Editing an antibody Fv against a Microcystis HMA domain-containing protein

The binder covers a helix of this Microcystis HMA domain-containing protein, the edge of the sheet beside it, and the loop that joins them.

Target sequence: MLVFSYKVTEVTTMTITLKVPSIACEGCANTITKAINNQQPAAQISVDVANKIVTVETTASRAEIAQWISEVGHTVESGSES

Starting Fv: VH: QVQLVQSGAEVKKPGSSVKVSCKASGGTSIYYAISWVRQAPGQGLEWMGWINRFVGTPNYAQKFQGRVIITADESSNTAYMELNSLKSEDTAVYYCAKSIDDSTPTTVTIRPDAFDIWGQGTMVTVSS VL: DIVLTQTPLSLPVSLGDQASISCRSSQSVVDSFGNNRFHWYLQKPGQSPKLLIYKVSNRASGVPDRFSGSGSGTDFTLKISRVEAEDLGVYFCSQVGFLGRLTFGAGTKLELK

In silico complex, binder last:
């Protein structure tokens, strides 16, 4: 295992917010949380079931988070512009 | 209100392992994280790691990576912390603790945060 | 990891005194929503720690209003307006940082003169 100096900046650490219209219940929240935590065990996830919003503190990119959510059968909106 | 009840005190020899249980009961929400915190005699508090009991994937403080195993059994509402390769400096009281339920009626959040409920502690003594 | 530095480490008081305990973090503890995930615990002799103040200024259930918390960023303060005998013990600050990494201050012992 490499020992990192903390020179690696945490600037890529962000709260990522995704709209996931396929969310219907708390079971979806658990499925989505598991999908993300299997790849990023330390990620902090909050799922707003009513508004269908997933919020993640992570070092992963938005694209990666969206991909992992999609792999478990949930639909992620691709961007803004409503 | 959730209650956390831990297994009893243990005396261990160096090089052995200990496994402490933490059984949760009561409360209206099941959406919370369980953390393990230890306190050596006369010392401060040291966070060891946490588990999201529904995902089952633990997260460890770097100091304990490779020696600690945190698990959960959803069917019995019990979390476990196992510490291997014990040394005399592992003599401490080991606590389990529940993070506050940060969820709203429509939002599910399971993460480490403030510990609003603590187990009674389990004294582990490591001596020759 | 974020280091929390508590001052003083020992705070002798008389009952009825005001008391103030400081905790300084090595980095800002503000989360991505602008909230400080910064907490205070009280541990009485022979007992488990108990949550006193969460998210800087919110009193936990059953905590009397003589306890107040304040601060932001890196500097946080716990105040007790009138110390009572039940308030004696060790006060710990804590924070939850990036990816849920949690640390505690070393503690401040509130004790009678």
């Amino acid at each position: 295992m490499l020992v990192f100096s903390y020179k690696v900046t945490e600037v890529t650490t962000m709260t990522i917010t995704l709209k996931v219209p396929s969310i219907a219940c708390e079971g979806c929240a658990n499925t989505i949380t598991k999908a993300i935590n299997n790849q990023q065990p330390a990620a902090q996830i909050s799922v707003d079931v009513a508004n269908k919003i997933v919020t993640v503190e992570t070092t992963a990119s938005r694209a990666e988070i969206a991909q992992w959510i999609s792999e478990v059968g949930h639909t992620v909106e691709s961007g803004s512009e409503s | 209100q959730v209650q956390l009840v831990q297994s009893g005190a243990e005396v261990k020899k160096p090089g052995s392992s200990v496994k402490v249980s933490c059984k949760a009961s009561g409360g209206t929400s099941i959406y919370y994280a369980i953390s393990w915190v230890r306190q050596a005699p006369g010392q401060g508090l040291e966070w060891m790691g946490w588990i999201n009991r529904f995902v089952g994937t633990p997260n460890y403080a770097q100091k304990f990576q490779g020696r600690v195993i945190i698990t959960a059994d959803e069917s019995s509402n019990t979390a476990y912390m196992e510490l291997n390769s014990l040394k005399s400096e592992d003599t401490a009281v080991y606590y389990c603790a529940k993070s506050i339920d940060d969820s709203t009626p429509t939002t599910v959040t399971i993460r480490p945060d403030a510990f609003d409920i603590w187990g009674q502690g389990t004294m582990v003594t490591v001596s020759s | 990891d974020i280091v929390l530095t508590q001052t003083p480490l020992s705070l002798p008081v008389s009952l009825g005194d005001q008391a103030s305990i400081s905790c300084r973090s090595s980095q800002s503890v503000v989360d991505s929503f602008g909230n400080n995930r910064f907490h205070w615990y009280l541990q009485k002799p022979g007992q488990s720690p108990k949550l006193l103040i969460y998210k800087v200024s919110n009193r936990a259930s059953g905590v009397p209003d003589r306890f107040s918390g304040s601060g932001s960023g890196t500097d946080f303060t716990l105040k007790i307006s009138r110390v009572e005998a039940e308030d004696l013990g060790v006060y710990f600050c804590s924070q939850v940082g990036f990816l849920g990494r949690l640390t505690f201050g070393a503690g401040t012992k509130l004790e009678l003169k």

Every structure and binding effect here is a model prediction, and experiments could show something different. Binder residues carry H: or L: for the heavy or light chain, target residues have no prefix, and numbering runs sequentially along each chain.

At the start, CDR-H2 lies against T33 and K34 on the helix and P41 and A42 in the loop, while H:Y31 hydrogen bonds to E26. CDR-H3 runs along the edge strand from S46 to V49. The light chain reaches T13, T15, A42, T55 and E57. Each candidate is compared with the working design, the best one so far.

The first candidate is H:P112H, at a CDR-H3 proline that only grazes Q44. It is predicted to bind about the same, so the proline stays. The histidine makes a backbone hydrogen bond to Q44 and the heavy chain gains contacts with K34, N37 and A42, but H:T106 loses A50. More contacts need not add up to a better interface.

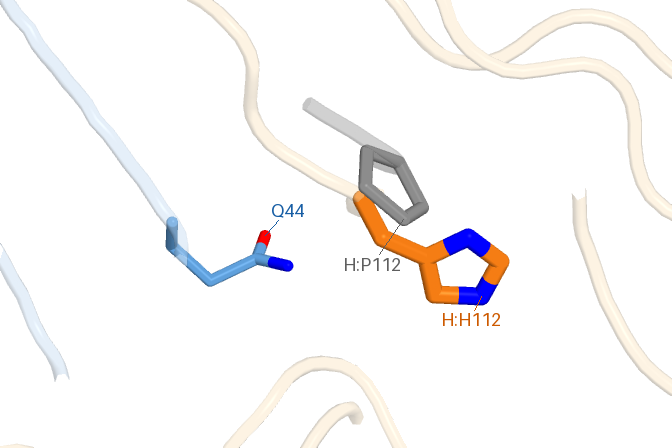
H:P112H beside Q44, with the old side chain in gray, the new one in orange and target residues in blue. Only one of the repeated predictions is pictured each time, with dashes for its possible hydrogen bonds; the text follows the consensus of the predictions, so the two can differ.

H:T106L and H:V108Q come together in CDR-H3. H:T106 touches A50 and H:V108 touches A29, and their backbones hydrogen bond to V49 and V47 respectively. The pair is predicted to bind worse and is dropped. No reliable bound arrangement emerges. Both edits remove β-branched residues, which favor an extended backbone, so the strand pairing may suffer, though neither edit can be blamed individually.

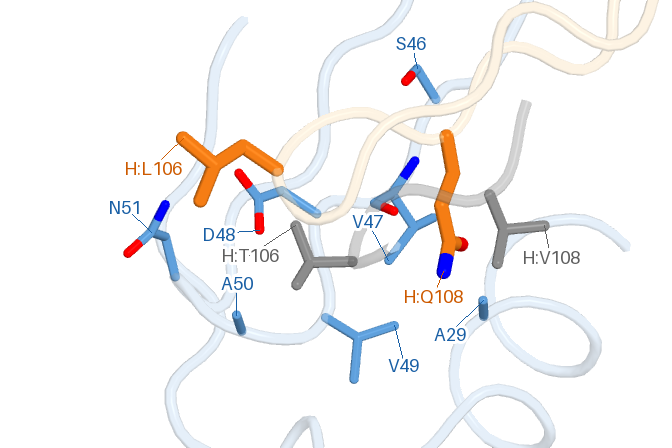
H:T106L and H:V108Q laid onto the earlier design's pose, near A29 and S46 through N51.

L:L99Y replaces a CDR-L3 leucine that rests against A42. Predicted binding is worse, and leucine stays. The placement of this complex is also uncertain, so I can only guess that the larger ring is hard to fit.

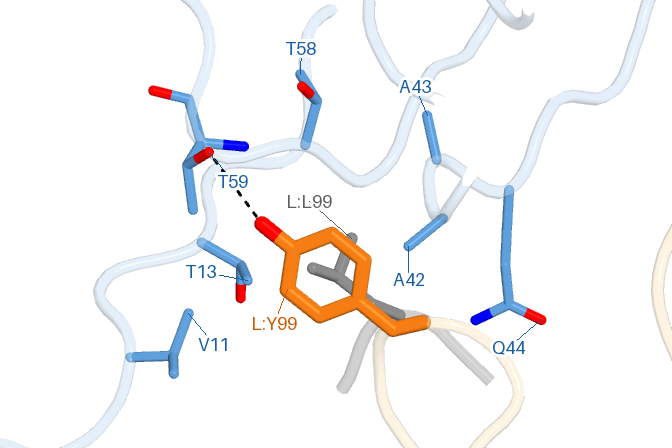
L:L99Y with T13, A42, A43, Q44, T58 and T59.

H:T57I changes a CDR-H2 threonine that touches P41. This candidate is predicted to bind far better and becomes the working design. Isoleucine keeps P41 and reaches N37 and N38 at the end of the helix, while L:S32 trades its hydrogen bond to T15 for a backbone one to E57. Swapping a hydroxyl for a longer hydrocarbon branch probably lets the side chain fill the space where helix meets loop.

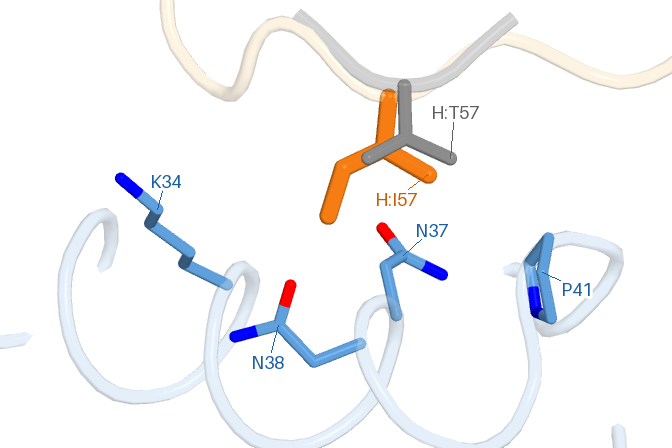
H:T57I with K34, N37, N38 and P41.

Nearby, H:V55T edits the valine lying on T33 and K34. It is predicted to bind better and is carried forward. Threonine touches the same residues, but its neighbors shift: H:F54 gains A29, H:N59 gains P41, and H:I57 moves from N38 and P41 toward K34. Threonine keeps valine's shape while adding a hydroxyl, which plausibly suits this polar stretch of helix, although no new hydrogen bond appears.

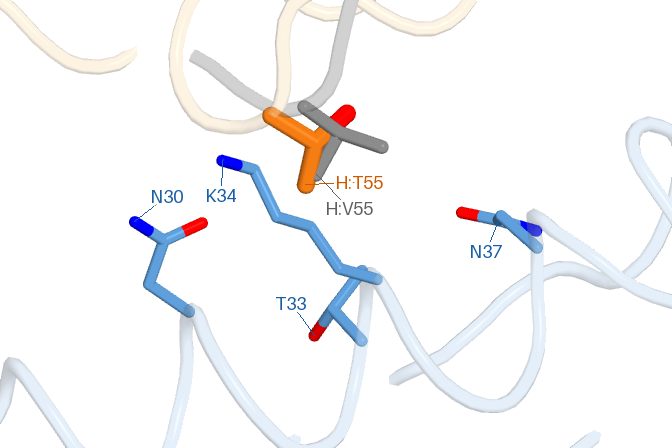
H:V55T with N30, T33, K34 and N37.

The next candidate pairs H:N59L, at the CDR-H2 asparagine against P41 and A42, with L:V30Y, at a CDR-L1 position with no stable contact. The prediction is worse binding, so neither is kept. Leucine still touches P41 and A42, and the tyrosine finds no lasting partner. Elsewhere H:F54 loses A29, L:F33 loses T55 and L:F98 loses E57. The fit seems to loosen across both chains, and either edit could be responsible.

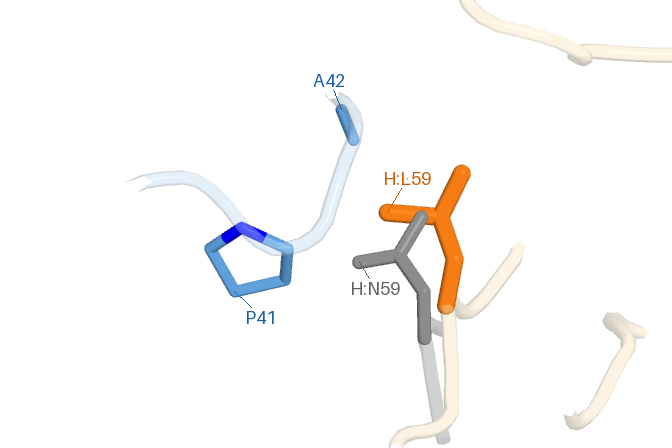
H:N59L with P41 and A42.

L:D31V and L:F33N both fall in CDR-L1, where L:D31 has no steady partner and L:F33 lies on T55. Predicted binding is essentially unchanged, and the working design stands. Neither new residue holds a contact. L:S32 loses its hydrogen bond to E57 while L:R37 gains a salt bridge to it, which may offset the loss of the ring.

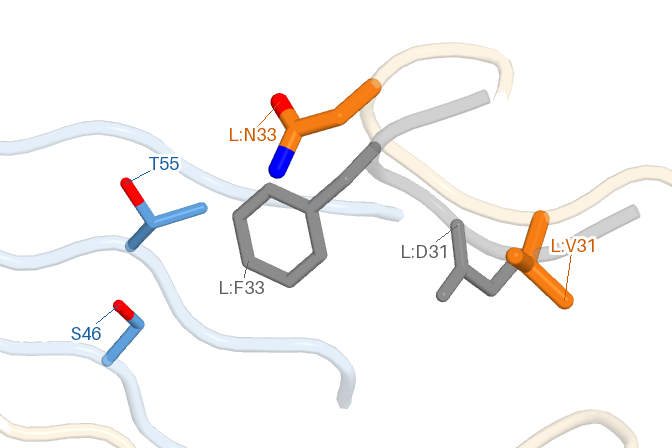
L:D31V and L:F33N, with S46 and T55.

H:V108I adds a carbon to the valine that touches A29 and pairs its backbone with V47. It is predicted to bind about as well and is set aside. Isoleucine keeps the V47 bond and touches E26 in place of A29, and H:F54 gains a backbone hydrogen bond to N30. With the strand pairing intact, this looks like an even exchange.

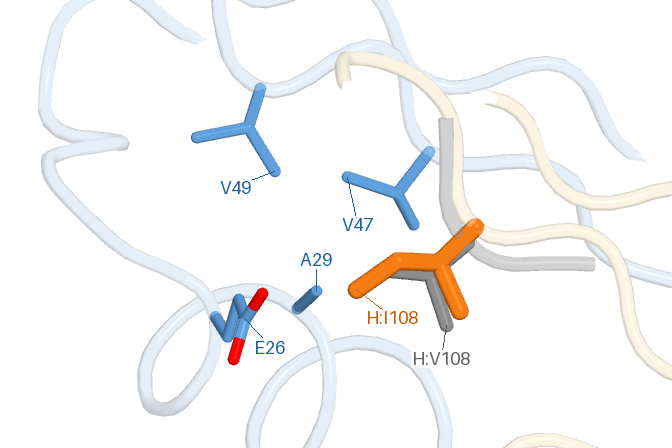
H:V108I with E26, A29, V47 and V49.

L:L99F edits a leucine that, in the current working design, sits against A42, E57 and T58 and makes a backbone hydrogen bond to E57. The candidate is predicted to bind worse and is discarded. Phenylalanine keeps all of that and adds A43 and T59, but neighboring L:F98 loses T59. The rigid ring may crowd a site that leucine already fills.

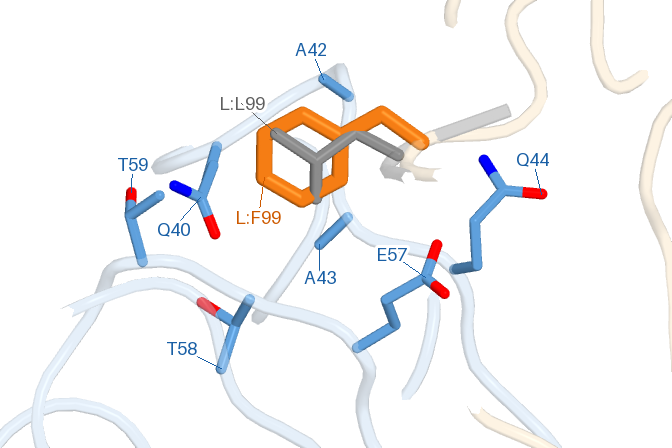
L:L99F with A42, A43, E57, T58 and T59.

H:I57Y puts an aromatic ring in place of the isoleucine on K34 and N37. Predicted binding is far worse, so isoleucine remains. Tyrosine touches N37 and N38 and even hydrogen bonds to N38, but K34 is lost. H:F54 also comes off A29, H:T55 off T33 and H:N59 off P41. The ring probably props CDR-H2 away from the target, costing more than the hydrogen bond returns.

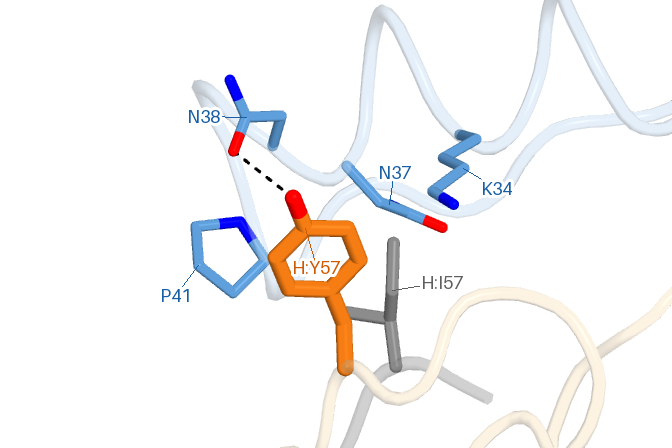
H:I57Y with K34, N37, N38 and P41.

H:F54Q is combined with H:V108Y. The CDR-H2 phenylalanine covers A29 and N30, and the valine touches A29 while pairing with V47. This pair is predicted to bind much as before and is not adopted. Glutamine holds only N30, tyrosine spans E26 and A29 with the V47 bond intact, and H:I57 regains N38 and P41. One ring may stand in for the other over A29. Evidently the modelled pairing can survive without β-branching at H:108.

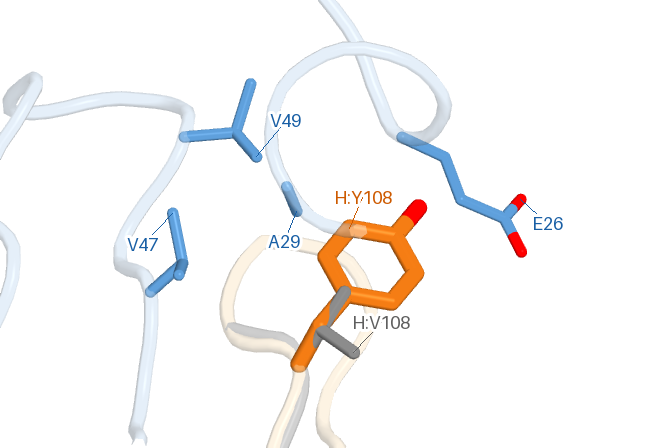
H:V108Y with E26, A29, V47 and V49.

L:L99N tries a small polar residue in place of the leucine on A42, E57 and T58. It is predicted to bind worse, and leucine is retained. Asparagine only brushes A42 and Q44, and the backbone bond to E57 disappears. L:F98 leaves E57 and T59, and new hydrogen bonds to Q44 from L:R37 and the L:F98 backbone do not make up the difference. Nonpolar bulk here likely keeps CDR-L3 seated.

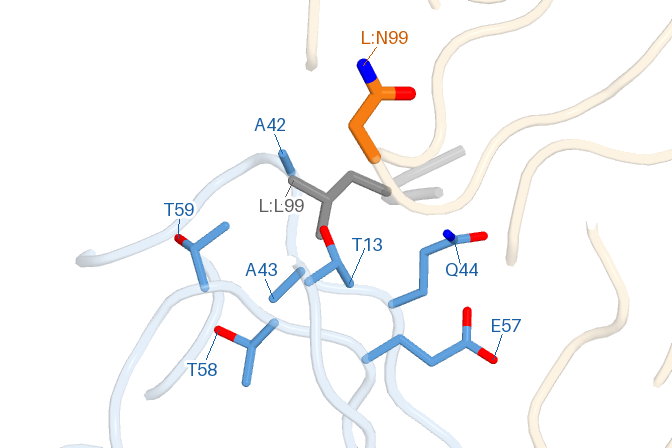
L:L99N with A42, Q44, E57, T58 and T59.

H:P58S replaces a CDR-H2 proline that hardly reaches P41. Worse binding is predicted, so the proline stays. Serine is just as marginal, and the contacts offer no explanation. Proline restricts the backbone and may help hold H:I57 and H:N59 in position.

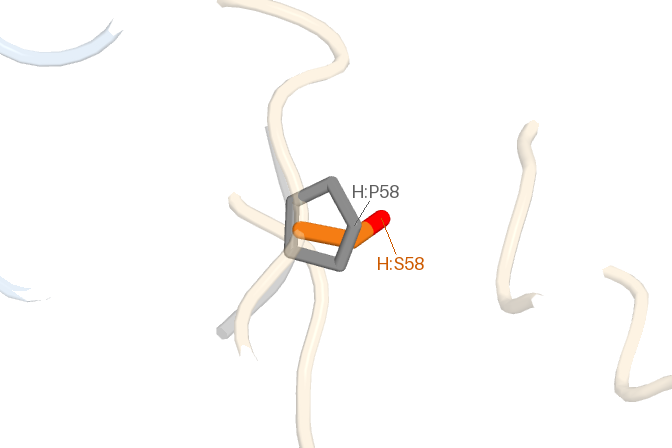
H:P58S, with no target residue close enough to be drawn.

L:L99Y returns, now in a working design where the leucine touches A42, E57 and T58. It is predicted to bind far worse and is rejected. Tyrosine lies on A42, A43 and T59 and hydrogen bonds to T59, including its backbone. However, it gives up E57 and T58, and L:F98 loses T59. As with phenylalanine, the ring seems to take its neighbor's place, and here the backbone bond to E57 goes too.

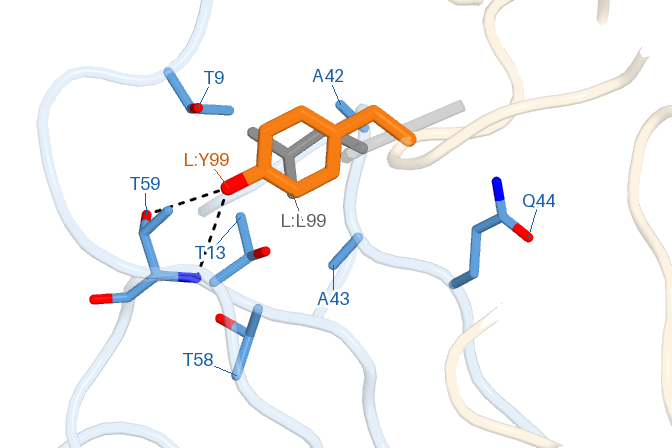
L:L99Y with A42, A43, Q44, T58 and T59.

H:N59R comes with L:F98L. The asparagine touches P41 and A42, and the CDR-L3 phenylalanine touches M14, E57 and T59. Together they are predicted to bind far worse, and both are dropped. Arginine retains only A42. The new leucine keeps E57 but exchanges M14 and T59 for T13, which L:L99 also picks up. A long charged side chain may be a poor match for the nonpolar P41 and A42, but this candidate cannot separate the edits.

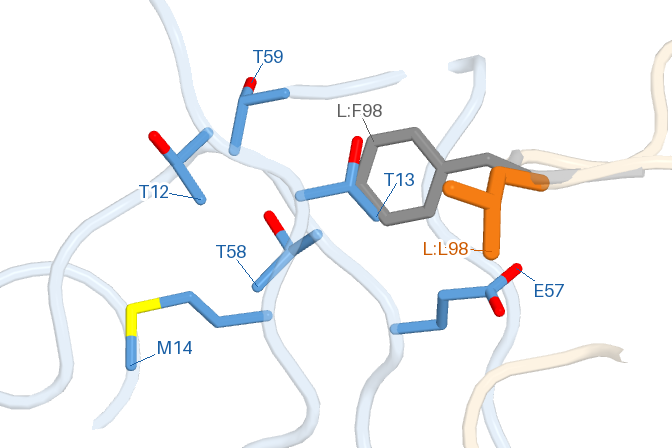
L:F98L with T13, M14, E57 and T59.

H:V108I is tried again, this time with L:D31Y. The valine touches A29 and pairs with V47, while the aspartate has no stable contact. The combination is predicted to bind better and becomes the working design. Isoleucine again moves to E26 and keeps the V47 bond, H:F54 again bonds to N30, and L:Y31 just skims T15 and E57. Since H:V108I alone was neutral in the same background, L:D31Y appears to make the difference, by itself or in partnership. Removing a negative charge near E57 could help, though the neutral candidate containing L:D31V removed it too, so the reason is uncertain.

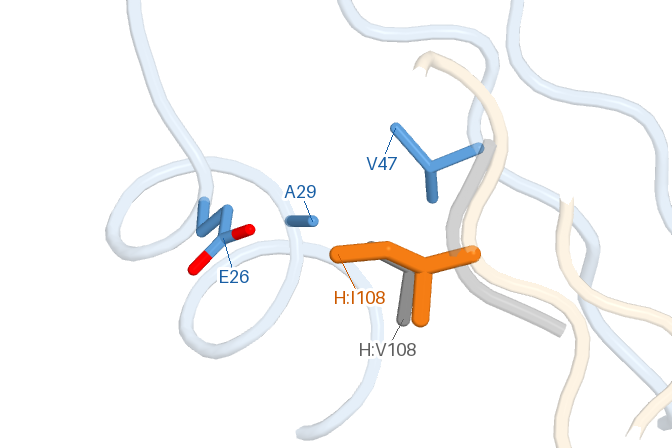
H:V108I with E26, A29 and V47.

L:F98L is now made alone, replacing the ring on M14, E57 and T59. It is predicted to bind about the same, and phenylalanine stays. Leucine gives up those contacts for T13, which L:L99 also gains, so a different patch apparently serves as well. This points toward H:N59R as the cause of the earlier large drop, although the working design has changed since then.

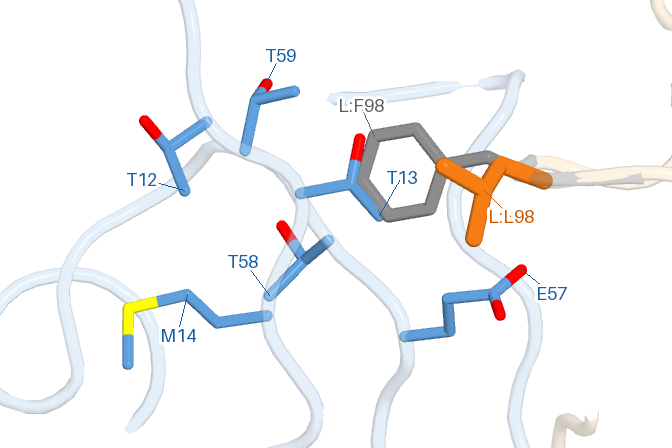
L:F98L with T13, M14, E57 and T59.

H:T106V is paired with L:F33L. The threonine touches A50 and pairs its backbone with V49, and the phenylalanine now lies across Q44, S46 and T55. This candidate is predicted to bind worse and is not kept. Valine preserves threonine's contacts, while leucine trades S46 for E57. H:T107 loses D48 and L:F98 slips from M14 to T13, although L:S32 gains T15. Either the missing hydroxyl or the missing ring could weaken the fit along the sheet.

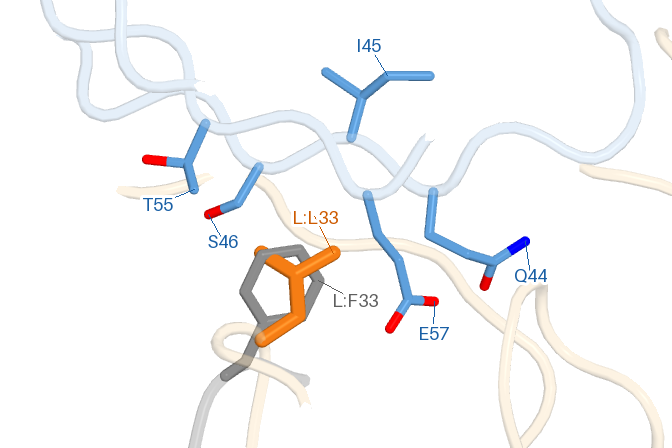
L:F33L with Q44, I45, S46, T55 and E57.

The best design overall carries H:V55T, H:T57I, H:V108I and L:D31Y. It is predicted to bind far better than the starting Fv, and its interface is modelled with confidence.

Final Fv: VH: QVQLVQSGAEVKKPGSSVKVSCKASGGTSIYYAISWVRQAPGQGLEWMGWINRFTGIPNYAQKFQGRVIITADESSNTAYMELNSLKSEDTAVYYCAKSIDDSTPTTITIRPDAFDIWGQGTMVTVSS VL: DIVLTQTPLSLPVSLGDQASISCRSSQSVVYSFGNNRFHWYLQKPGQSPKLLIYKVSNRASGVPDRFSGSGSGTDFTLKISRVEAEDLGVYFCSQVGFLGRLTFGAGTKLELK

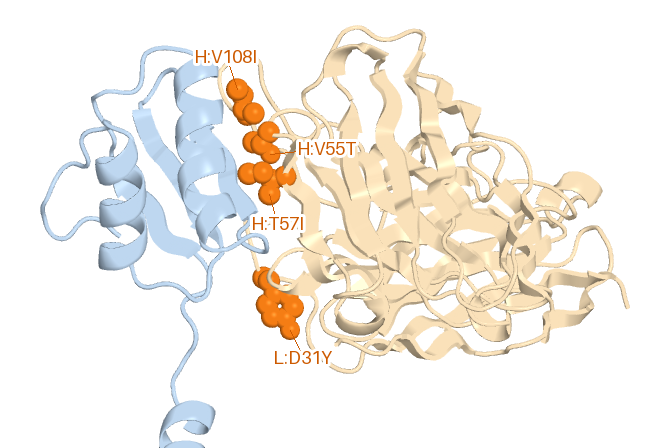
The final complex, with the target in pale blue, the binder in pale orange and the side chains that differ from the start as orange spheres.

Against this target's helix, the predictions favor compact, branched side chains: isoleucine at H:57 against K34 and N37, and threonine at H:55 against T33 and K34. Proline is preferred at H:58, and asparagine is the safer choice at H:59 over P41 and A42, though its replacements were only tried in pairs.

Along the edge strand, the favored designs keep the backbone bonds from H:106 and H:108 to V49 and V47, with H:T109 bonding to S46. H:108 accepts valine or isoleucine, and tyrosine alongside H:F54Q, while both candidates that replace H:T106 fare worse. In the light chain, the predictions favor leucine at L:99 among A42, E57 and T58 over both aromatic rings and asparagine. L:98 tolerates phenylalanine or leucine, and tyrosine at L:31 is favored together with H:I108.

The substitutions to avoid most clearly are tyrosine at H:57 and L:99, and probably arginine at H:59. Both tyrosines gain hydrogen bonds while their neighbors lose contact, and the predictions favor side chains that let the whole loop stay seated.